Engineer: An isoleucine on a loop, with arginines and lysines nearby, marks this site on bacterial large ribosomal subunit protein uL30.

The target sequence is: MEVAKKLKITLVRSTIGKPEDQRRTVKSLGLGKLNSWVIQKDTPDIRGKVKKLEHLLAVEEIDS

The starting minibinder, 91 residues long, is: HNVYAEIAESASDEIRMVRRRQRPSDQARNVRWGRNALDDLEIDLGDDPAFDDALRDLRRAIRRAAGGDRRGARRIIRALRKVRDAALRKA

A model of the two together, with the target as the first chain:
Amino acid sequence: MEVAKKLKITLVRSTIGKPEDQRRTVKSLGLGKLNSWVIQKDTPDIRGKVKKLEHLLAVEEIDS
Amino acid sequence: HNVYAEIAESASDEIRMVRRRQRPSDQARNVRWGRNALDDLEIDLGDDPAFDDALRDLRRAIRRAAGGDRRGARRIIRALRKVRDAALRKA
């Protein structure tokens, strides 16, 4: 039995002054406004983006 | 997180970076980074009337720098200070 997991990803640091690839990756996760959040599927692609940006993000695992 | 405190710190960091990039050859880079900063600030602050003047000034400063104004870096710094100061008042 597999439980599908989701990630709540919150933008907690500004992208102002950050390298363009980091800004682009934040946008690709669906994030824009500071303190806003998105729900994403827990997949290797999403985990890679989150790991790259862990200094700008807060991540919570959510059972769905 | 206090959005205004984070904005003030980010504006301060960007001011420091632009101060290091005041040669004529830095102008295109300052415009590119300034446009990105403005986009982010519009997302975070565009609905807040307290920042209308500061954002207008930043937009104008970036436009002038893109048009070849030799004082482009200084104008961007001045506009970023307005953003920082307004954010500090709200923090």

How do they meet?

Analyst: All structures and effects here are computed, not measured. The binder's first helix lies along target R13, S14, I16 and L34. Its second also meets I16 and L34, and reaches target residues including R23, K27 and K33.

Engineer: Take W33->T/N36->V in the binder's second helix. What happens?

Analyst: W33 rests against target G17 and K18, while N36 hydrogen-bonds to target E20 and R23. With both replaced, predicted binding is much weaker. The variant has no reliable placement on the target. Losing the aromatic surface or the amide's hydrogen bonds could be responsible, but this step cannot separate them.

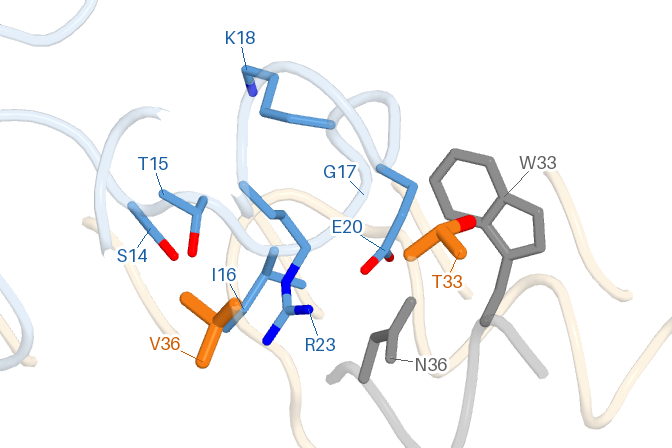
W33->T/N36->V overlaid on the earlier pose near target G17, K18, E20 and R23, with old side chains gray, new ones orange and target residues blue. Each close-up shows one of several predicted models, with close polar atoms joined by dashes; the discussion ignores those that don't recur across predictions.

Engineer: What about S10->E/M17->V in the first helix?

Analyst: S10 sits against target I16, and M17 makes no lasting contact. The pair is predicted to bind far worse than the start, and its pose is uncertain. A charge beside the nonpolar isoleucine is a plausible cause, though the valine could also unsettle the helix.

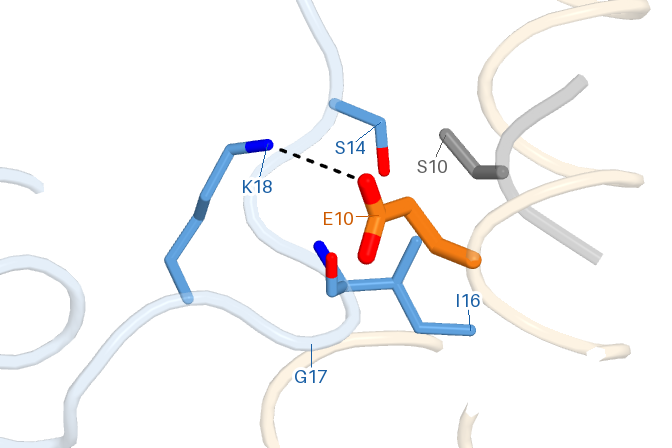
S10->E beside target S14, I16, G17 and K18.

Engineer: And E6->W, in the same helix?

Analyst: E6 forms a salt bridge with target R13, hydrogen-bonds to the backbone of S14 and touches L34. Predicted affinity decreases sharply. The new contacts are unresolved, but tryptophan has no carboxylate, so it probably gives up both polar interactions.

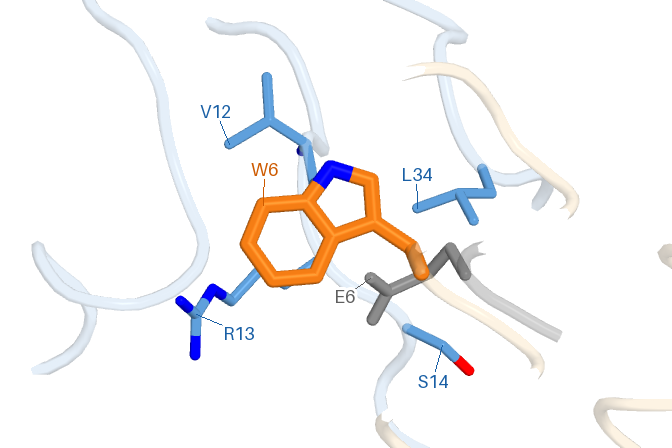
E6->W with target V12, R13, S14 and L34.

Engineer: How does D44->W fare in the second helix?

Analyst: D44 lies against target L34 and hydrogen-bonds to its backbone. Predicted binding is weaker than for the start. No dependable pose emerges, though a bulky indole seems a poor replacement for a small hydrogen-bond acceptor.

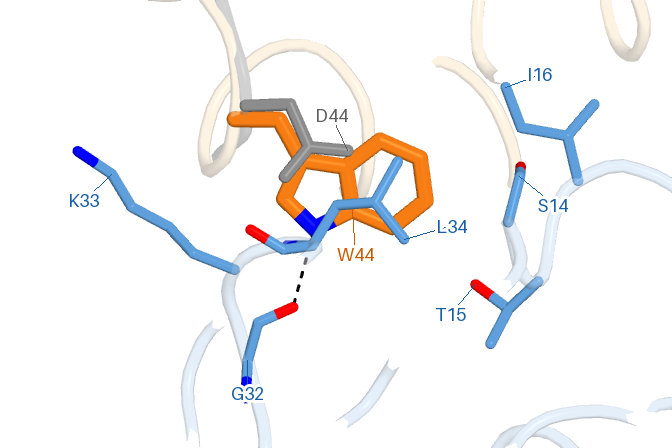
D44->W near target G32, K33 and L34.

Engineer: What does A37->E do?

Analyst: A37, also in the second helix, just grazes target I16. This variant is predicted to bind much worse. Its placement is unclear, so I can only infer that a long, charged side chain fits badly this close to the isoleucine.

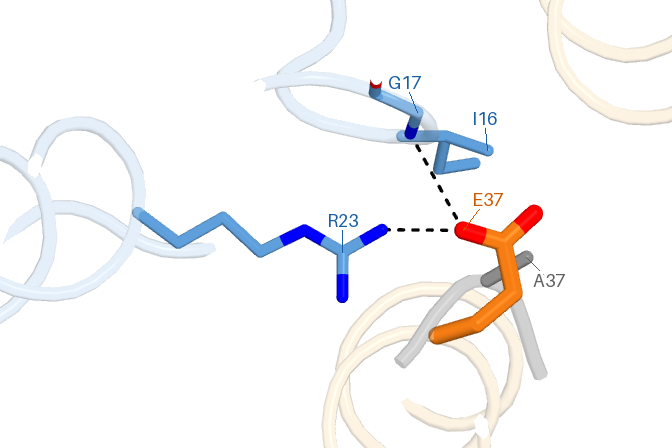
A37->E alongside target I16, G17 and R23.

Engineer: Suppose the step is H1->S/D40->Y.

Analyst: H1, in the binder's opening loop, touches target V12 and makes a backbone hydrogen bond to N35. D40, in the second helix, hydrogen-bonds to target T15, contacts I16 and forms salt bridges with R23 and K27. Predicted affinity decreases greatly, and the pose cannot be trusted. Loss of the aspartate's network is the likelier cause, although neither substitution appears alone.

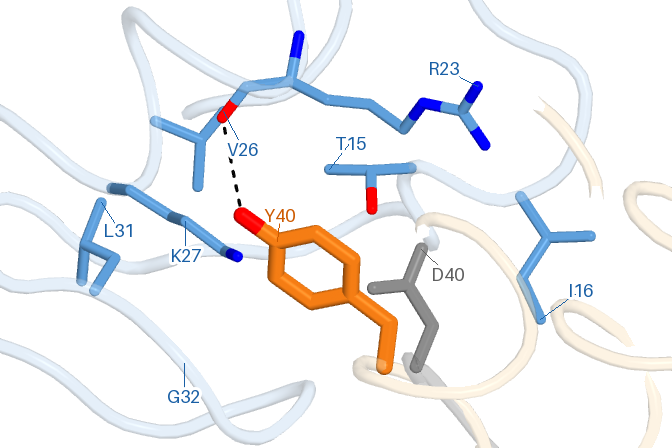
D40->Y among target T15, I16, R23 and K27.

Engineer: And I43->F, a turn farther along?

Analyst: I43 leans on target K33. With phenylalanine there, predicted binding is far weaker. There is no reliable pose to explain why. Both side chains are hydrophobic, which suggests that the ring's size or shape is at fault.

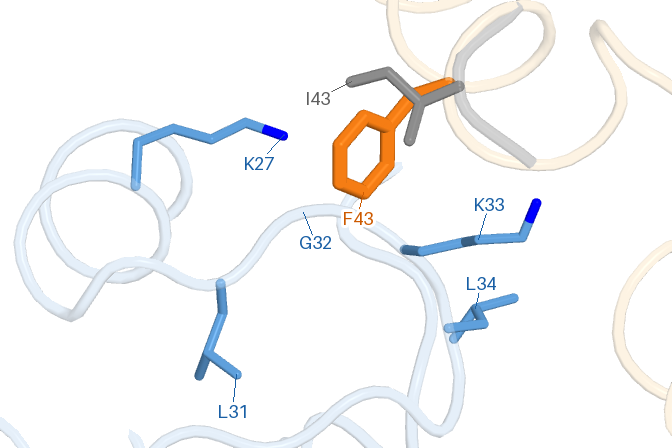
I43->F overlaid on the earlier pose near target K27, G32 and K33.

Engineer: What comes of D39->E?

Analyst: D39, in the second helix, only brushes target R23. Predicted affinity increases over the start, making this the current lead. E39 forms a salt bridge with R23, presumably because the extra methylene brings the same charge within reach. Binder I43 also gains a backbone hydrogen bond to target K33.

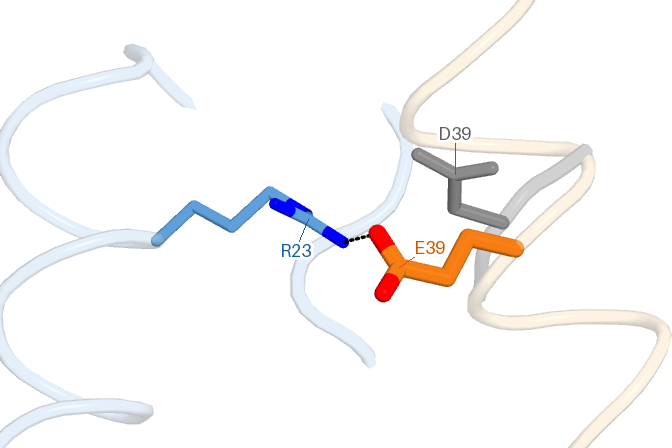
D39->E next to target R23.

Engineer: With E39 carried forward, what about S10->R/A37->V?

Analyst: In the current lead, both small residues contact target I16, from different helices. The variant is predicted to bind far worse and has no well-defined placement. Crowding around I16 would fit this result and the earlier glutamates at these positions, but the blame cannot be divided between the two substitutions.

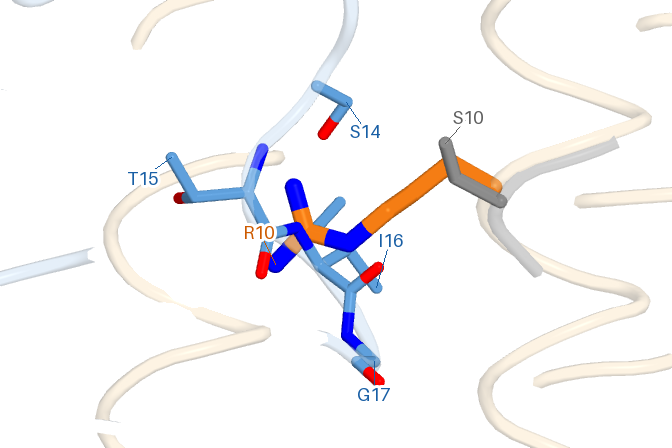
S10->R overlaid on the earlier pose beside target S14, T15, I16 and G17.

Engineer: How about E14->T in the first helix?

Analyst: Binder E14 skims target I16 and G17. Predicted binding is weaker than for the current lead. Threonine makes the same faint contacts, and binder W33 loses touch with target K18. It may sacrifice some helix stability without adding useful packing, though the contacts explain little.

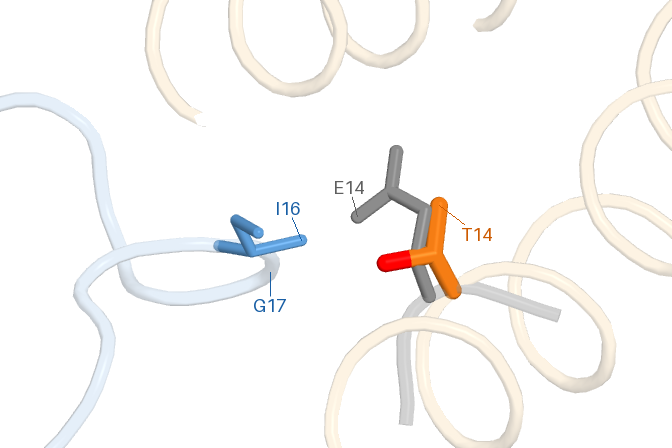
E14->T by target I16 and G17.

Engineer: What is the effect of D44->E?

Analyst: D44 still touches target L34 and hydrogen-bonds to its backbone. Predicted affinity decreases. Glutamate keeps those interactions and adds contact with target K33, but binder I7 loses target L34, and binder I43 loses its backbone bond to K33. The longer side chain may hold its hydrogen bond only by nudging the helices out of place.

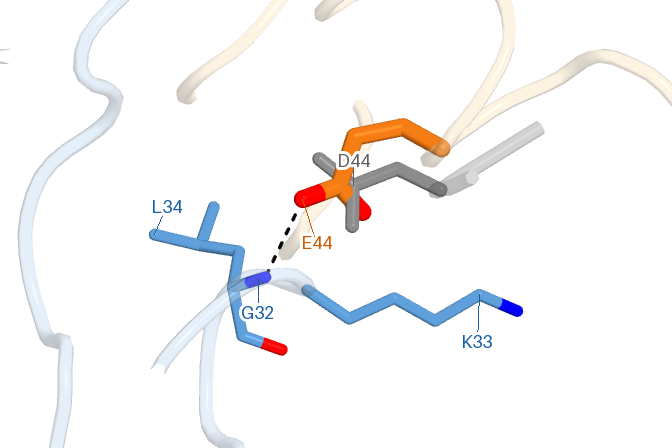
D44->E with target G32, K33 and L34.

Engineer: And A11->L/D44->N?

Analyst: A11, in the first helix, has no consistent target contact, while D44 has its hold on target L34. Together the substitutions are predicted to bind better, and both join the current lead. L11 lightly touches target I16. N44 keeps the backbone hydrogen bond and now rests against target K33, although binder H1 loses target V12 and binder I43 loses its backbone bond. Asparagine may suit because it accepts the hydrogen bond at aspartate's length, but leucine could also account for the gain.

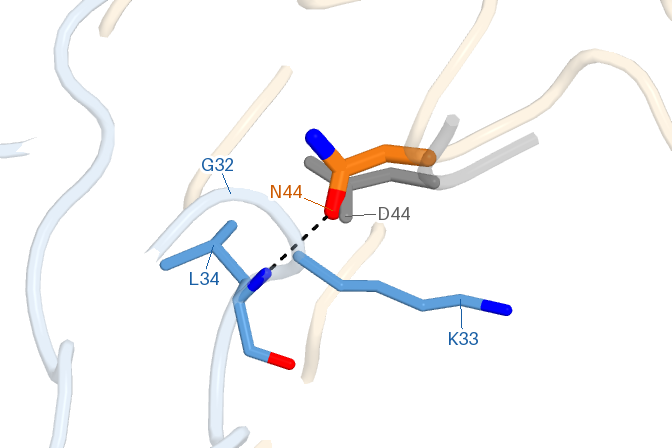
D44->N beside target G32, K33 and L34.

Engineer: From that design, what does E14->V give?

Analyst: Here E14 has only a glancing contact with target G17. Predicted binding is stronger, so V14 enters the current lead. Valine settles against target I16, and binder D47 gains a salt bridge to target K33, while binder W33 leaves target G17 and K18. Valine resembles threonine with a methyl in place of the hydroxyl, so a fully nonpolar surface probably helps, though the two appear in different backgrounds.

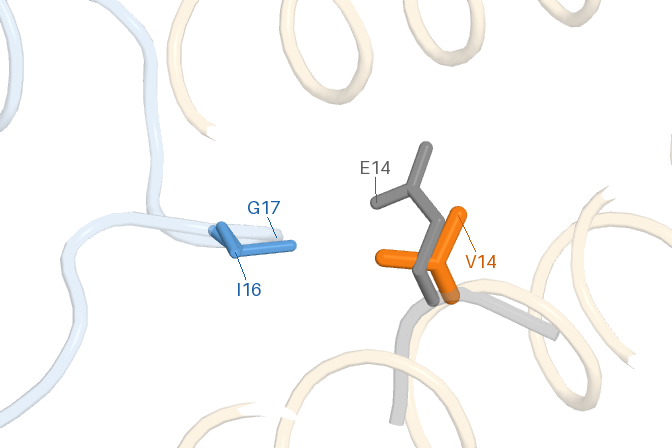
E14->V near target I16 and G17.

Engineer: What about V14->Y?

Analyst: V14 lies against target I16. With tyrosine, the design is predicted to bind worse. The ring contacts both I16 and G17, but binder I7 loses its own contact with I16. The extra bulk may disturb how the first helix sits on the loop.

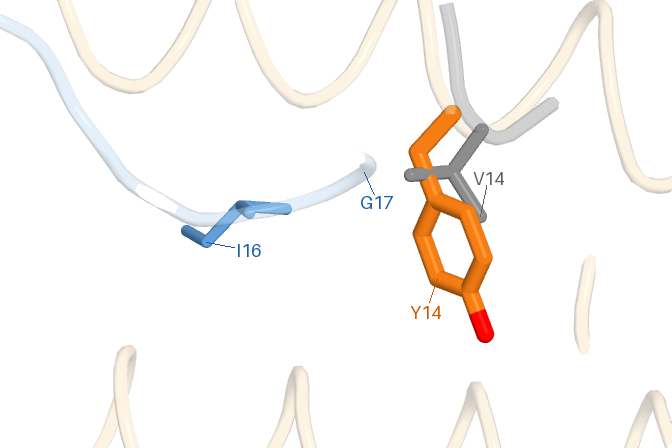
V14->Y with target I16 and G17.

Engineer: And L41->Y in the second helix?

Analyst: L41 is another partner of target I16. Predicted affinity decreases steeply from the current lead. Tyrosine still touches I16, and new contacts join binder I7 to target L34, A37 to I16, and E39 to K27. However, binder I7 loses I16, E6 loses its packing against target S14, and S10 loses its hydrogen bond there. The larger ring probably shifts the interface at the first helix's expense.

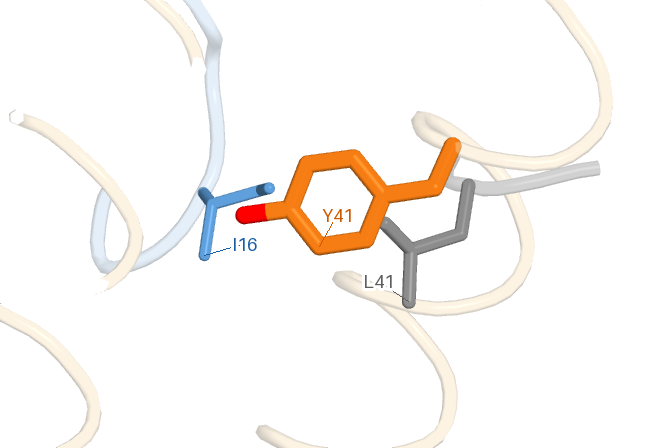
L41->Y next to target I16.

Engineer: How does V14->A/E39->R turn out?

Analyst: V14 contacts target I16, and E39 pairs with target R23. Predicted binding is much weaker. Alanine scarcely reaches I16 and G17, while arginine puts a positive charge close to R23. Binder D40 gains packing against R23, but N36 loses its hydrogen bonds to it, and binder I7 loses I16. Repulsion and reduced packing may both contribute, in shares this step cannot establish.

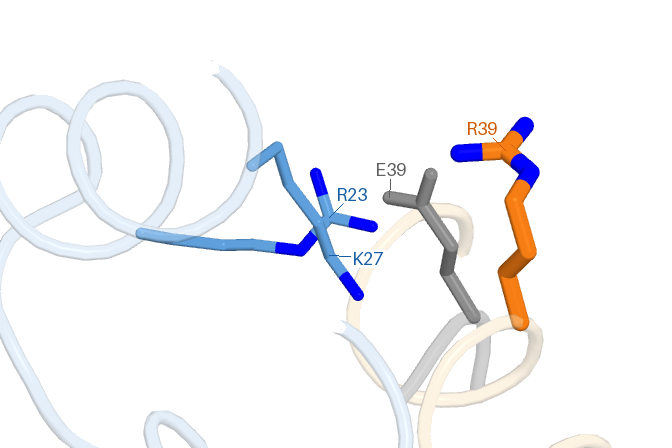
E39->R near target R23 and K27.

Engineer: Which design ranks highest overall?

Analyst: The one carrying A11->L/E14->V/D39->E/D44->N, which is predicted to bind far better than the start and has a confidently modelled interface.

Its sequence is: HNVYAEIAESLSDVIRMVRRRQRPSDQARNVRWGRNALEDLEINLGDDPAFDDALRDLRRAIRRAAGGDRRGARRIIRALRKVRDAALRKA

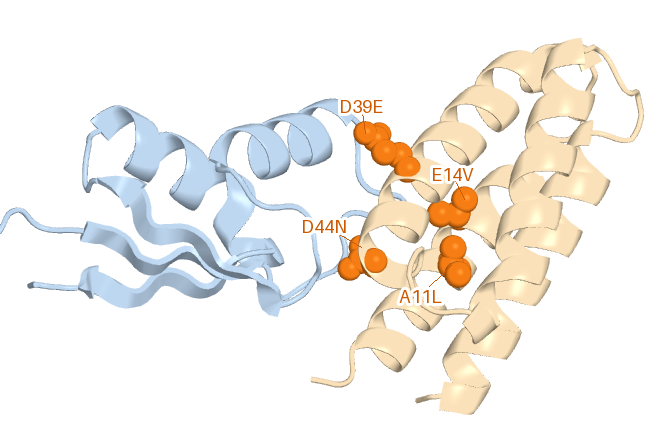
The whole final complex, with the target pale blue, the binder pale orange and the side chains of A11->L/E14->V/D39->E/D44->N as orange spheres.

Engineer: So what does this target want from a binder?

Analyst: The predictions favor a close, mostly nonpolar fit around target I16, supplied by binder I7, V14 and L41, with small residues at 10 and 37. Around that center they favor acids facing the target's positive charges: binder E6 to R13, E39 to R23, D40 to R23 and K27, and D47 to K33. Binder N36 adds hydrogen bonds to R23, and I43 lies against target G32 and K33.

Length appears to matter alongside chemistry. Position 39 favors glutamate's reach, whereas position 44 favors a short acceptor for the backbone of target L34, with asparagine's advantage seen only together with L11. The predictions argue against aromatic rings at 6, 14, 41, 43 and 44, and against glutamate at 37. With less certainty, because those substitutions come in pairs, they also argue against enlarging S10, replacing N36 or D40, and placing a positive charge opposite target R23.